The binder, a 118-residue nanobody, covered part of a β-sheet and its adjoining loops on a C2 domain of human synaptotagmin-10. The strands there presented aliphatic side chains among polar and charged ones, and the loops added further charges and an aromatic ring.

Target sequence: ICGKLNFTLQYDYENELLVVKIIKALDLPAKDFTGTSDPYVKMYLLPDRKKKFQTRVHRKTLNPLFDETFQFPVAYDQLSNRKLHFSVYDFDRFSRHDMIGEVILDNLFEVSDLSREATVWK

Starting nanobody: QGQLVESGGGLVQPGGSLRLSCADAGDISSSSLMAWYRQAPGKERELVARIFGQGFTKYADFVKGRFTISRDNAKSTLYLQMNSLKPEDTAMYYCARKDFFEDSRTYWGQGTRVTVSA

Structure prediction before any mutation:
């Protein structure tokens, strides 16, 4: 009912990066009256809120294909203390953007050797 | 494509400057990790600087603020601005690109020579 966010994680040991690919979202809830939305995804590697990334805004779709990759510098031994937070927003040029949903990955260490996609819903 | 071509090397006096360029025929992605490495005769190849897909940078300790890595996505070009050059900086300089996930491999250029001598 709340939609799905599809993403892939990889840890690059050589460069000490958590690499995140936001692939797509499916079946996002629409705005009240329009039947559609203008979604984008904002992300943090908590507890750090200063380094943030977001996807481009995709207009008039409930099934956006983002296909965007982001890179968080982080030592491997610090991953157990970090949480990956995704927020899906509905863009509005003239008002506060409404959050459509969010995904929090609480235990990145259990996804070590990240060569697989993870689909997580709120 | 995936072929990286470096240019801008040459002979320069100590204290001088050079700007190295690395062109990738339209294949440089804002998602790729790009880097400069160097190799002096008889030594192993070492990282000089890298720039992440979102523009964050990391430098080797020996750089000490003398070099700046940057990228121009419109021209598909990676740069290394080298200032305050020292004889110890004499080496062959290589551009590298790393893509992630399904195409996770590192691509190397042929190198450009930098010589710093009086």
């Amino acid at each position: 009912i709340c939609g799905k966010l599809n993403f892939t994680l990889q840890y690059d040991y050589e460069n000490e990066l958590l690499v995140v690919k936001i692939i797509k979202a499916l079946d996002l809830p629409a705005k009240d009256f329009t039947g559609t939305s203008d979604p984008y995804v904002k992300m943090y590697l908590l507890p750090d809120r200063k380094k943030k990334f977001q996807t481009r805004v995709h207009r008039k779709t409930l099934n956006p294909l983002f296909d965007e990759t982001f890179q968080f510098p982080v030592a491997y031994d610090q991953l157990s203390n970090r949480k990956l937070h995704f927020s899906v927003y509905d863009f509005d040029r003239f008002s506060r953007h409404d959050m459509i949903g969010e995904v929090i990955l609480d235990n990145l260490f259990e996804v070590s050797d990240l060569s697989r996609e993870a689909t997580v819903w709120k | 494509q995936g072929q990286l071509v470096e240019s801008g090397g040459g002979l320069v006096q100590p204290g001088g400057s050079l700007r190295l360029s690395c062109a990738d025929a339209g294949d440089i992605s804002s998602s790729s990790l790009m880097a400069w490495y160097r190799q002096a005769p008889g030594k192993e190849r070492e990282l000089v600087a890298r720039i992440f897909g979102q523009g964050f940078t990391k430098y080797a300790d020996f750089v000490k603020g003398r070099f700046t890595i940057s990228r121009d996505n419109a021209k598909s070009t990676l740069y290394l601005q080298m200032n305050s050059l020292k004889p110890e900086d004499t080496a062959m300089y290589y551009c590298a690109r790393k893509d992630f996930f399904e195409d996770s491999r590192t691509y190397w250029g042929q190198g450009t020579r930098v010589t710093v001598s009086a």

All structures and shifts in binding described here came from computation, and none was measured. Residues were numbered sequentially along each chain, not by an antibody scheme. Each mutant was made from, and compared with, the best design up to that point, called the parent.

In the presence of Ser31Asn, in the binder's CDR1, predicted binding appeared unaffected. The change replaced a small hydroxyl with a longer amide. Neither the starting design nor the mutant could be placed reliably on the target, so there were no contacts to compare, and the parent stayed.

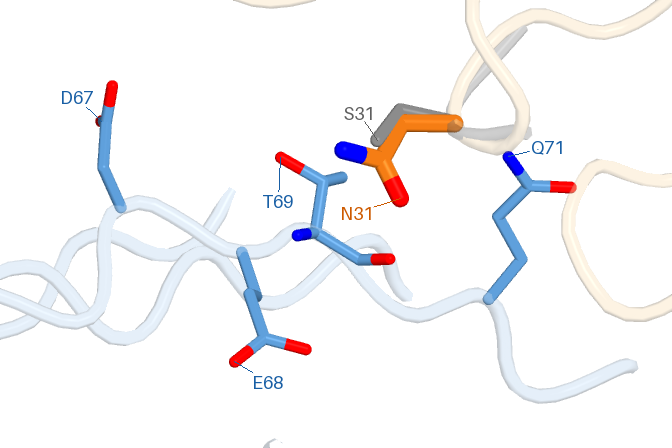
Ser31Asn is shown with the old side chain in gray, the new one in orange, and target Asp67, Glu68, Thr69 and Gln71 in blue. The close-ups each come from a single predicted structure, whose polar contacts are dashed; only those that persist from model to model count as bonds in the text.

Once Gln54Ile was introduced into CDR2, the modelled interaction weakened. A flexible polar side chain had become a branched hydrophobic one, but with both binding modes uncertain, the loss could not be traced to a contact. Gln54 was kept.

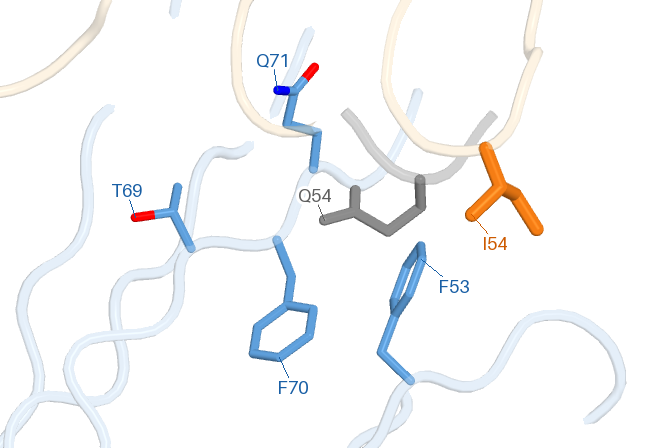
Gln54Ile is shown with target Phe53, Thr69, Phe70 and Gln71.

For Ser31Tyr, predicted affinity showed no real departure from the parent. The large aromatic side chain left the nanobody's placement uncertain, and the change was dropped.

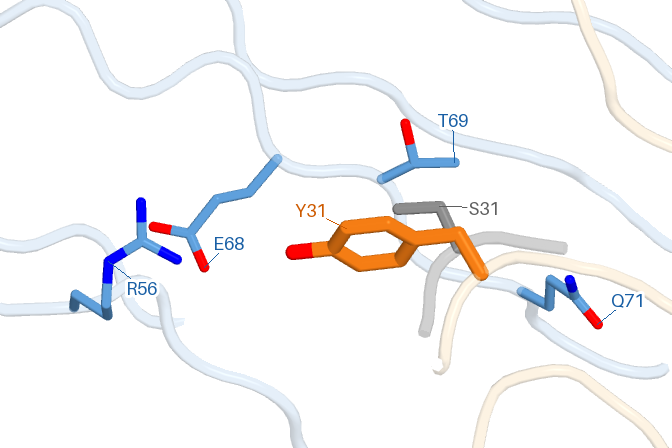
Ser31Tyr is shown with target Arg56, Glu68, Thr69 and Gln71.

The Gly55Asp mutant, altered in CDR2, was expected to bind more strongly than the parent. The nanobody now took up a defined position, although Asp55 itself made no lasting contact with the target. Aspartate restricts the backbone more than glycine and adds a negative charge, so the gain may have come indirectly, through loop shape or electrostatics. This mutant became the parent.

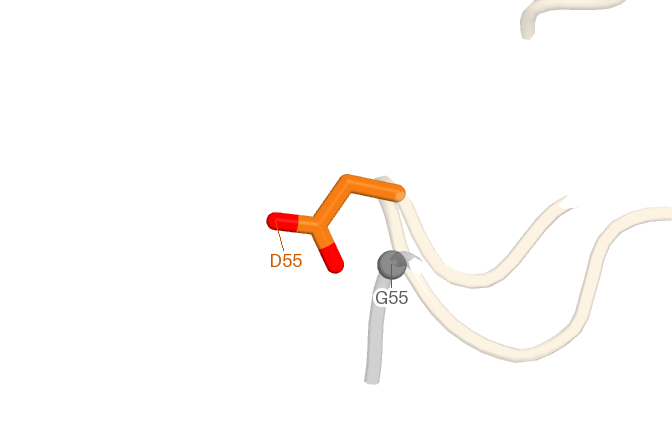
Gly55Asp is shown with no target residue near enough to draw.

Per the model, binding moved downward after Phe101Asn in CDR3. In the parent, Phe101 lay against target Thr8, Leu9, Gln10, Val19, Lys21 and Asp113, and its backbone hydrogen-bonded to Gln10. A phenyl ring suits such a patch because it can cover both a valine and the carbon portions of polar side chains. The small amide probably could not do the same, and the mutant, which had no reliable placement, was set aside.

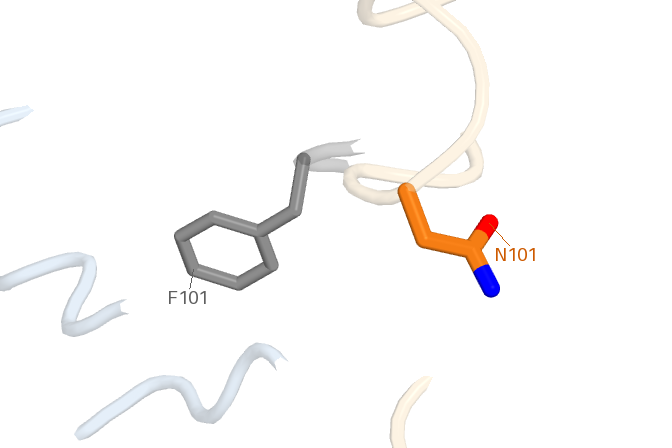
Phe101Asn is shown with the parent laid onto the mutant and no target residue in drawing range.

With Phe101Tyr present, predicted binding appeared greatly diminished. The ring was preserved, yet the defined binding mode was lost. The patch around target Val19 and Lys21 may have offered the added hydroxyl neither room nor a hydrogen-bond partner to repay its loss of water. Phe101 remained.

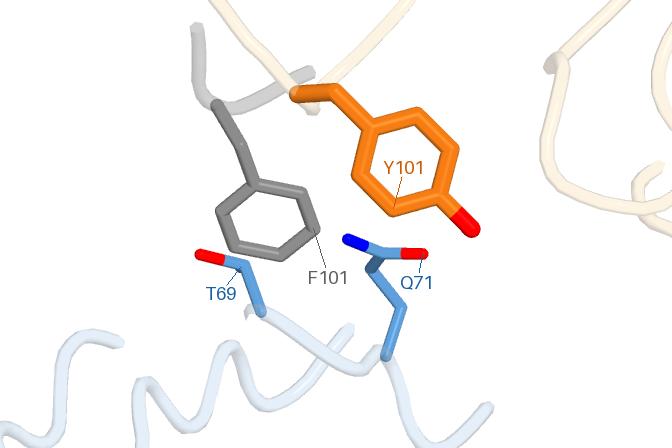
Phe101Tyr is shown in overlay, with target Thr69 and Gln71.

Once Asp103Asn was introduced into CDR3, the computed interaction strengthened slightly. The change removed a negative charge while keeping nearly the same shape. Neither residue touched the target consistently, so the contacts did not explain the small gain. Asn103 was carried forward alongside Asp55.

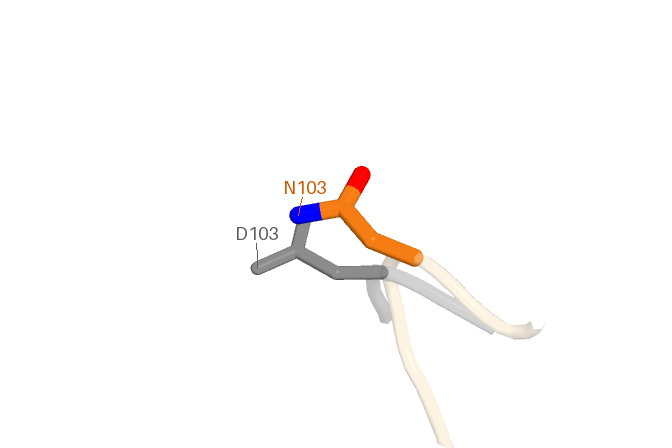
Asp103Asn is shown with no target residue close enough to appear.

For Ser30Asp together with Ser31Asn, predicted affinity declined steeply from the parent. Of these CDR1 neighbours, Ser30 had made no lasting contact, whereas Ser31 had rested against target Thr69 and hydrogen-bonded to it. The double mutant could not be placed with confidence and was discarded. The contacts pointed toward position 31, though this pair alone could not separate the two changes.

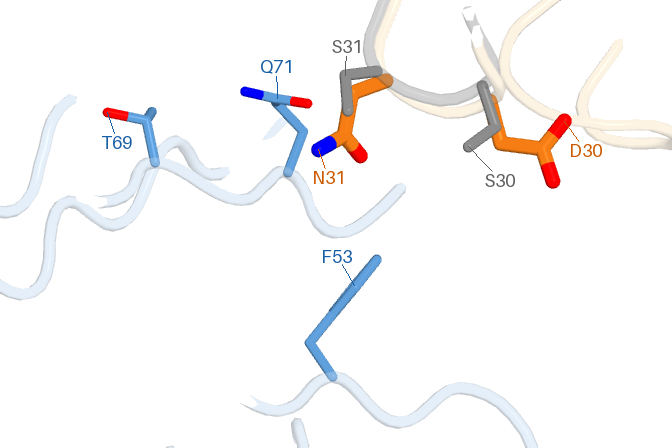
Ser30Asp and Ser31Asn are shown in overlay, with target Phe53, Thr69 and Gln71.

Taken alone, Ser31Asn was expected to decrease binding sharply. It was enough to cost the nanobody its defined position, perhaps because the longer amide did not fit where serine had met target Thr69. The same change had been neutral in the starting design, which suggested that a position can look tolerant simply because there is no settled interface to disturb. Ser31 was retained.

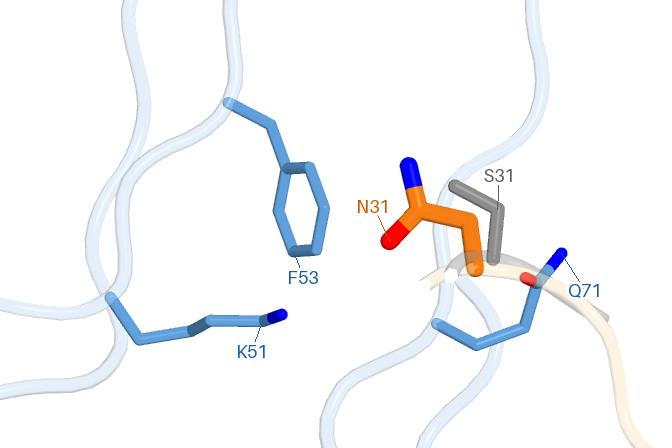
Ser31Asn is shown in overlay, with target Lys51, Phe53 and Gln71.

Per the model, binding moved neither up nor down after Ser30Asp alone. Like the serine, the aspartate made no persistent contact with the target, consistent with a position that could accept a charge at little cost. The parent was left as it was.

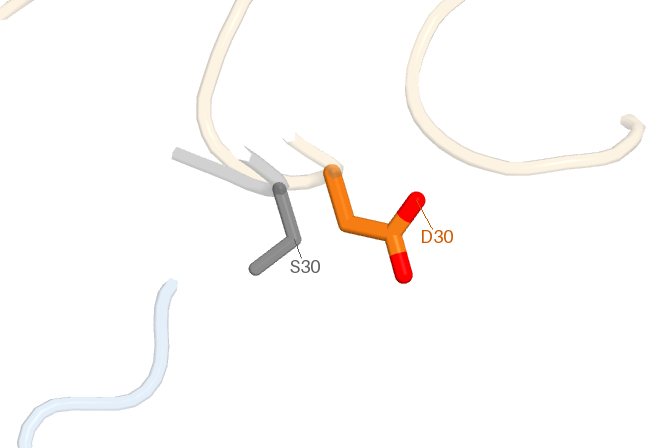
Ser30Asp is shown with no target residue near enough to include.

In the presence of Phe52Tyr in CDR2, predicted binding appeared much diminished. Phe52 had been seated against target Leu17, Val19, Thr69 and Gln71, whereas the mutant found no dependable position. A hydroxyl was probably hard to accommodate on that partly aliphatic surface in the parent's orientation. Phe52 stayed.

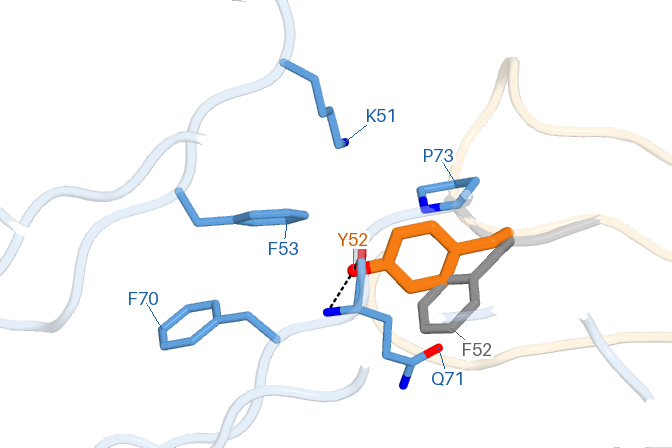
Phe52Tyr is shown in overlay, with target Lys51, Phe53, Phe70, Gln71 and Pro73.

Once Lys98His and Phe100Tyr were introduced into CDR3, the modelled interaction weakened. Lys98 had formed salt bridges with target Asp12 and Glu14, while the shorter, mostly uncharged histidine only grazed Glu14 and Asn15. Tyr100 kept the phenylalanine's packing against target Gln10, Asp12 and Val19 and added a hydrogen bond to Asp12. Elsewhere, binder Arg50 gained a hydrogen bond to the backbone of target Asn15, binder Phe56 moved from target Gln71 to Lys51, and binder Phe52 left target Val19. The lost charge pairing was a plausible cause, though not isolated, and the mutant was not kept.

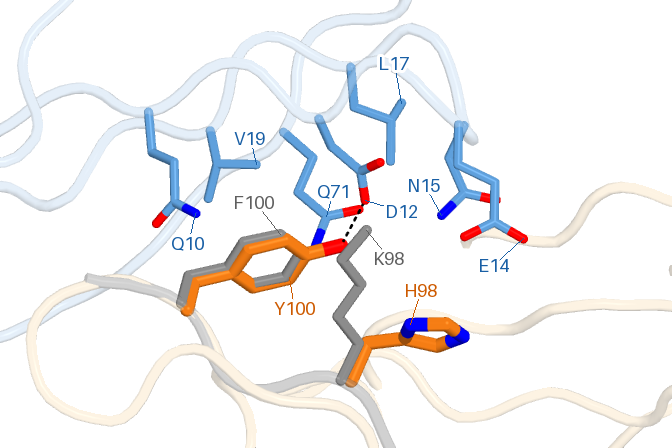
Lys98His and Phe100Tyr are shown with target Gln10, Asp12, Glu14, Asn15 and Val19.

For Ser30Asp combined with Phe100Tyr, predicted affinity improved over the parent. Tyr100 again preserved the ring's contacts and hydrogen-bonded to target Asp12, a carboxylate well suited to accepting a phenolic hydrogen. Binder Lys98 lost its salt bridge to target Glu14 but kept the one to Asp12. Since Asp30 made no lasting contact and had been neutral alone, the tyrosine was the likelier source of the gain, although it was never tried singly. Both changes entered the parent.

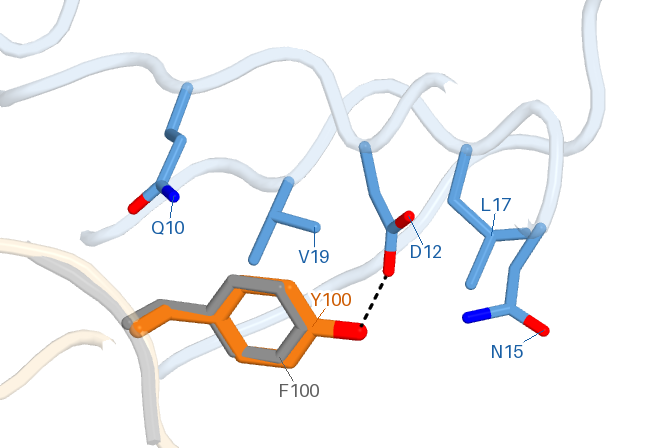
Phe100Tyr is shown with target Gln10, Asp12, Asn15, Leu17 and Val19.

The Tyr100Val mutant was expected to bind far more weakly than the parent, and its placement became uncertain. Valine had no hydroxyl to offer target Asp12 and was probably too short to span Gln10, Asp12 and Val19 as either aromatic ring had. Tyr100 was kept.

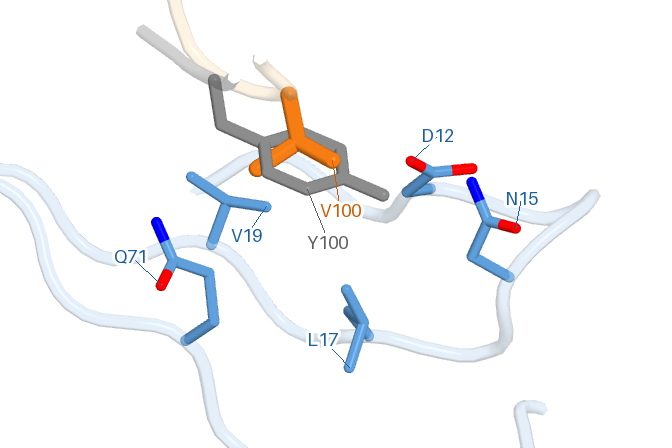
Tyr100Val is shown in overlay, with target Asp12, Asn15, Leu17, Val19 and Gln71.

Per the model, binding moved downward after Ser31Glu and Phe101His together. Glu31 lost the serine's hydrogen bond to target Thr69 and only brushed Phe53 and Gln71. His101 left the phenylalanine's broad patch and scarcely reached target Thr69. The whole nanobody shifted, with its Phe52 sliding from target Val19 and Thr69 to Leu17 and Pro73, and its Arg50 pairing with target Glu16. Either change could have been responsible, and both were dropped.

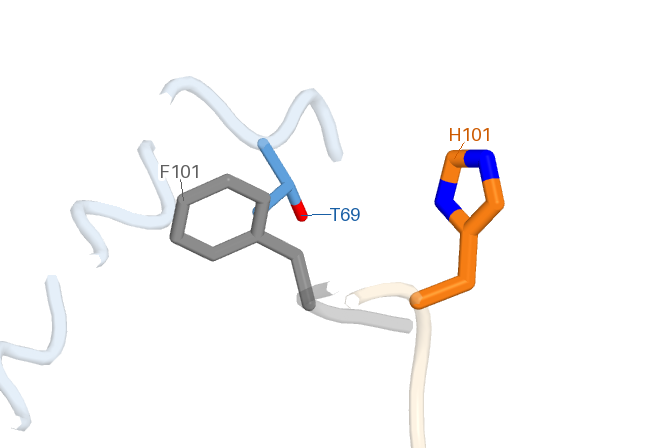
Phe101His is shown in overlay, with target Thr69.

With Phe101Arg present, predicted binding appeared diminished. The arginine made only glancing contact with target Thr69, and the nanobody again shifted, breaking the hydrogen bonds from its Ser31 to target Thr69 and from its Tyr37 to target Glu14. A flexible positive side chain was presumably a poor replacement for a nonpolar ring beside target Val19 and Lys21. The parent stayed.

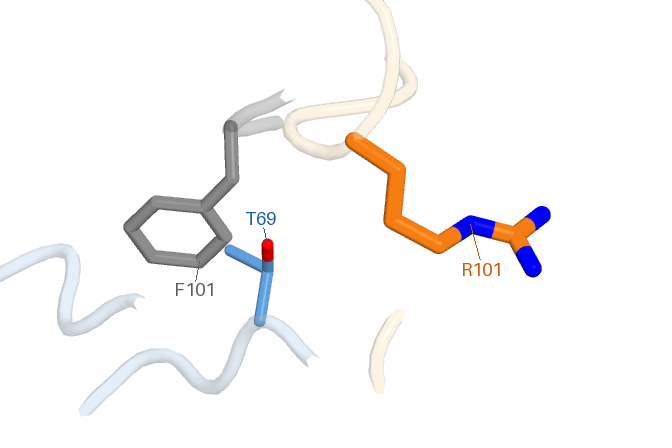
Phe101Arg is shown in overlay, with target Thr69.

Once Phe52Tyr and Phe101Val were introduced together, the computed interaction weakened. Val101, although hydrophobic, held none of the ring's contacts, suggesting that size mattered too. In a shifted binding mode, Tyr52 lay against target Leu17, Gln71 and Pro73 and hydrogen-bonded to both the side chain and backbone of Gln71, while binder Ser31 and Tyr37 lost their hydrogen bonds. The new contacts apparently did not repay the old, and neither change was kept.

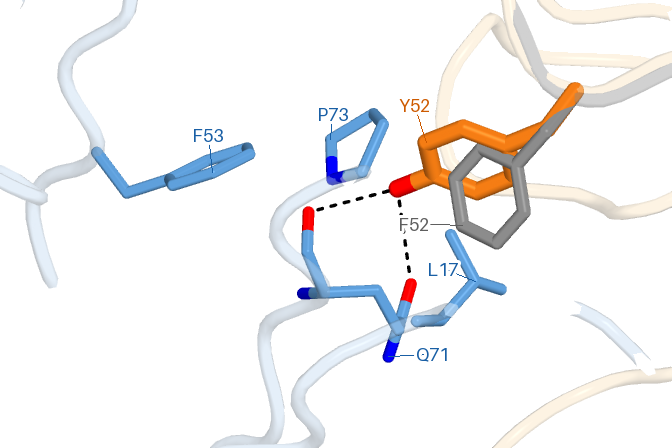
Phe52Tyr is shown in overlay, with target Leu17, Phe53, Gln71 and Pro73.

For Arg50Lys in CDR2, predicted affinity declined from the parent. Arginine had rested against target Asn15 and Leu17, whereas lysine only hydrogen-bonded to Asn15. Binder Phe52 also left target Val19, and binder Tyr37 lost its bond to target Glu14. Since the charge was conserved, arginine's reach or flat guanidinium group may have been what mattered. Arg50 remained.

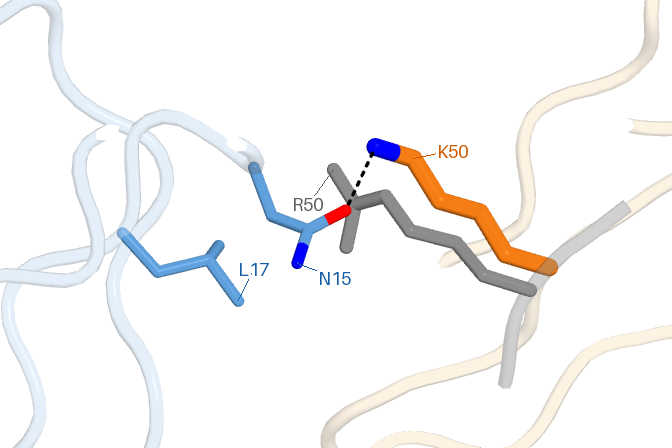
Arg50Lys is shown with target Asn15 and Leu17.

The mutant carrying Ser31His and Phe56Gln was expected to bind less well than the parent. His31 lay against target Glu68 and Thr69 and bonded to the threonine's backbone instead of its side chain. Gln56, in CDR2, stayed against target Phe53 and added a hydrogen bond to the backbone of Gln71. However, binder Phe52 and Lys98 lost their packing against target Val19 and Asp12, respectively, which may have outweighed the additions. The two changes were not separated, and both were discarded.

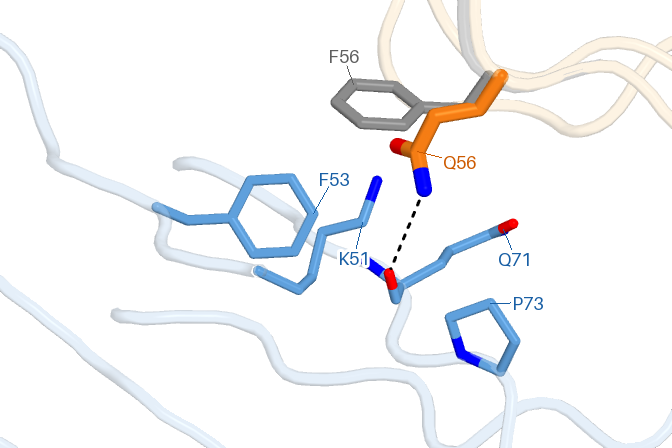
Phe56Gln is shown with target Lys51, Phe53, Gln71 and Pro73.

The best design overall carried Ser30Asp, Gly55Asp, Phe100Tyr and Asp103Asn. It was predicted to bind far better than the starting nanobody, through an interface modelled with moderate confidence.

Final nanobody: QGQLVESGGGLVQPGGSLRLSCADAGDISDSSLMAWYRQAPGKERELVARIFGQDFTKYADFVKGRFTISRDNAKSTLYLQMNSLKPEDTAMYYCARKDYFENSRTYWGQGTRVTVSA

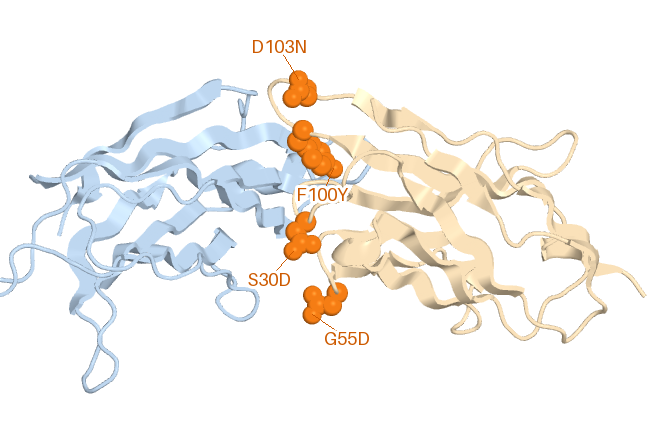
The final complex is shown with the target in pale blue, the binder in pale orange, and the side chains that differ from the start as orange spheres.

Against this target, the predictions favored three aromatic rings gathered around target Val19: phenylalanine at binder positions 52 and 101, and tyrosine at 100, where the hydroxyl could reach target Asp12. Around them, they favored a lysine at 98 to pair with the same aspartate, an arginine at 50 against target Asn15 and Leu17, and a small serine at 31 to bond with target Thr69. Binder Tyr37, Phe56 and Ser104 completed the interface at target Glu14, Phe53 and Gln10, respectively, though none was changed alone. Asp55 and, slightly, Asn103 were preferred without lasting contact. The predictions disfavored a hydroxyl on ring 52 or 101, small or polar replacements at 101, loss of the ring at 100, and larger residues at 31. New hydrogen bonds did not rescue mutants in which residue 52 was drawn away from target Val19.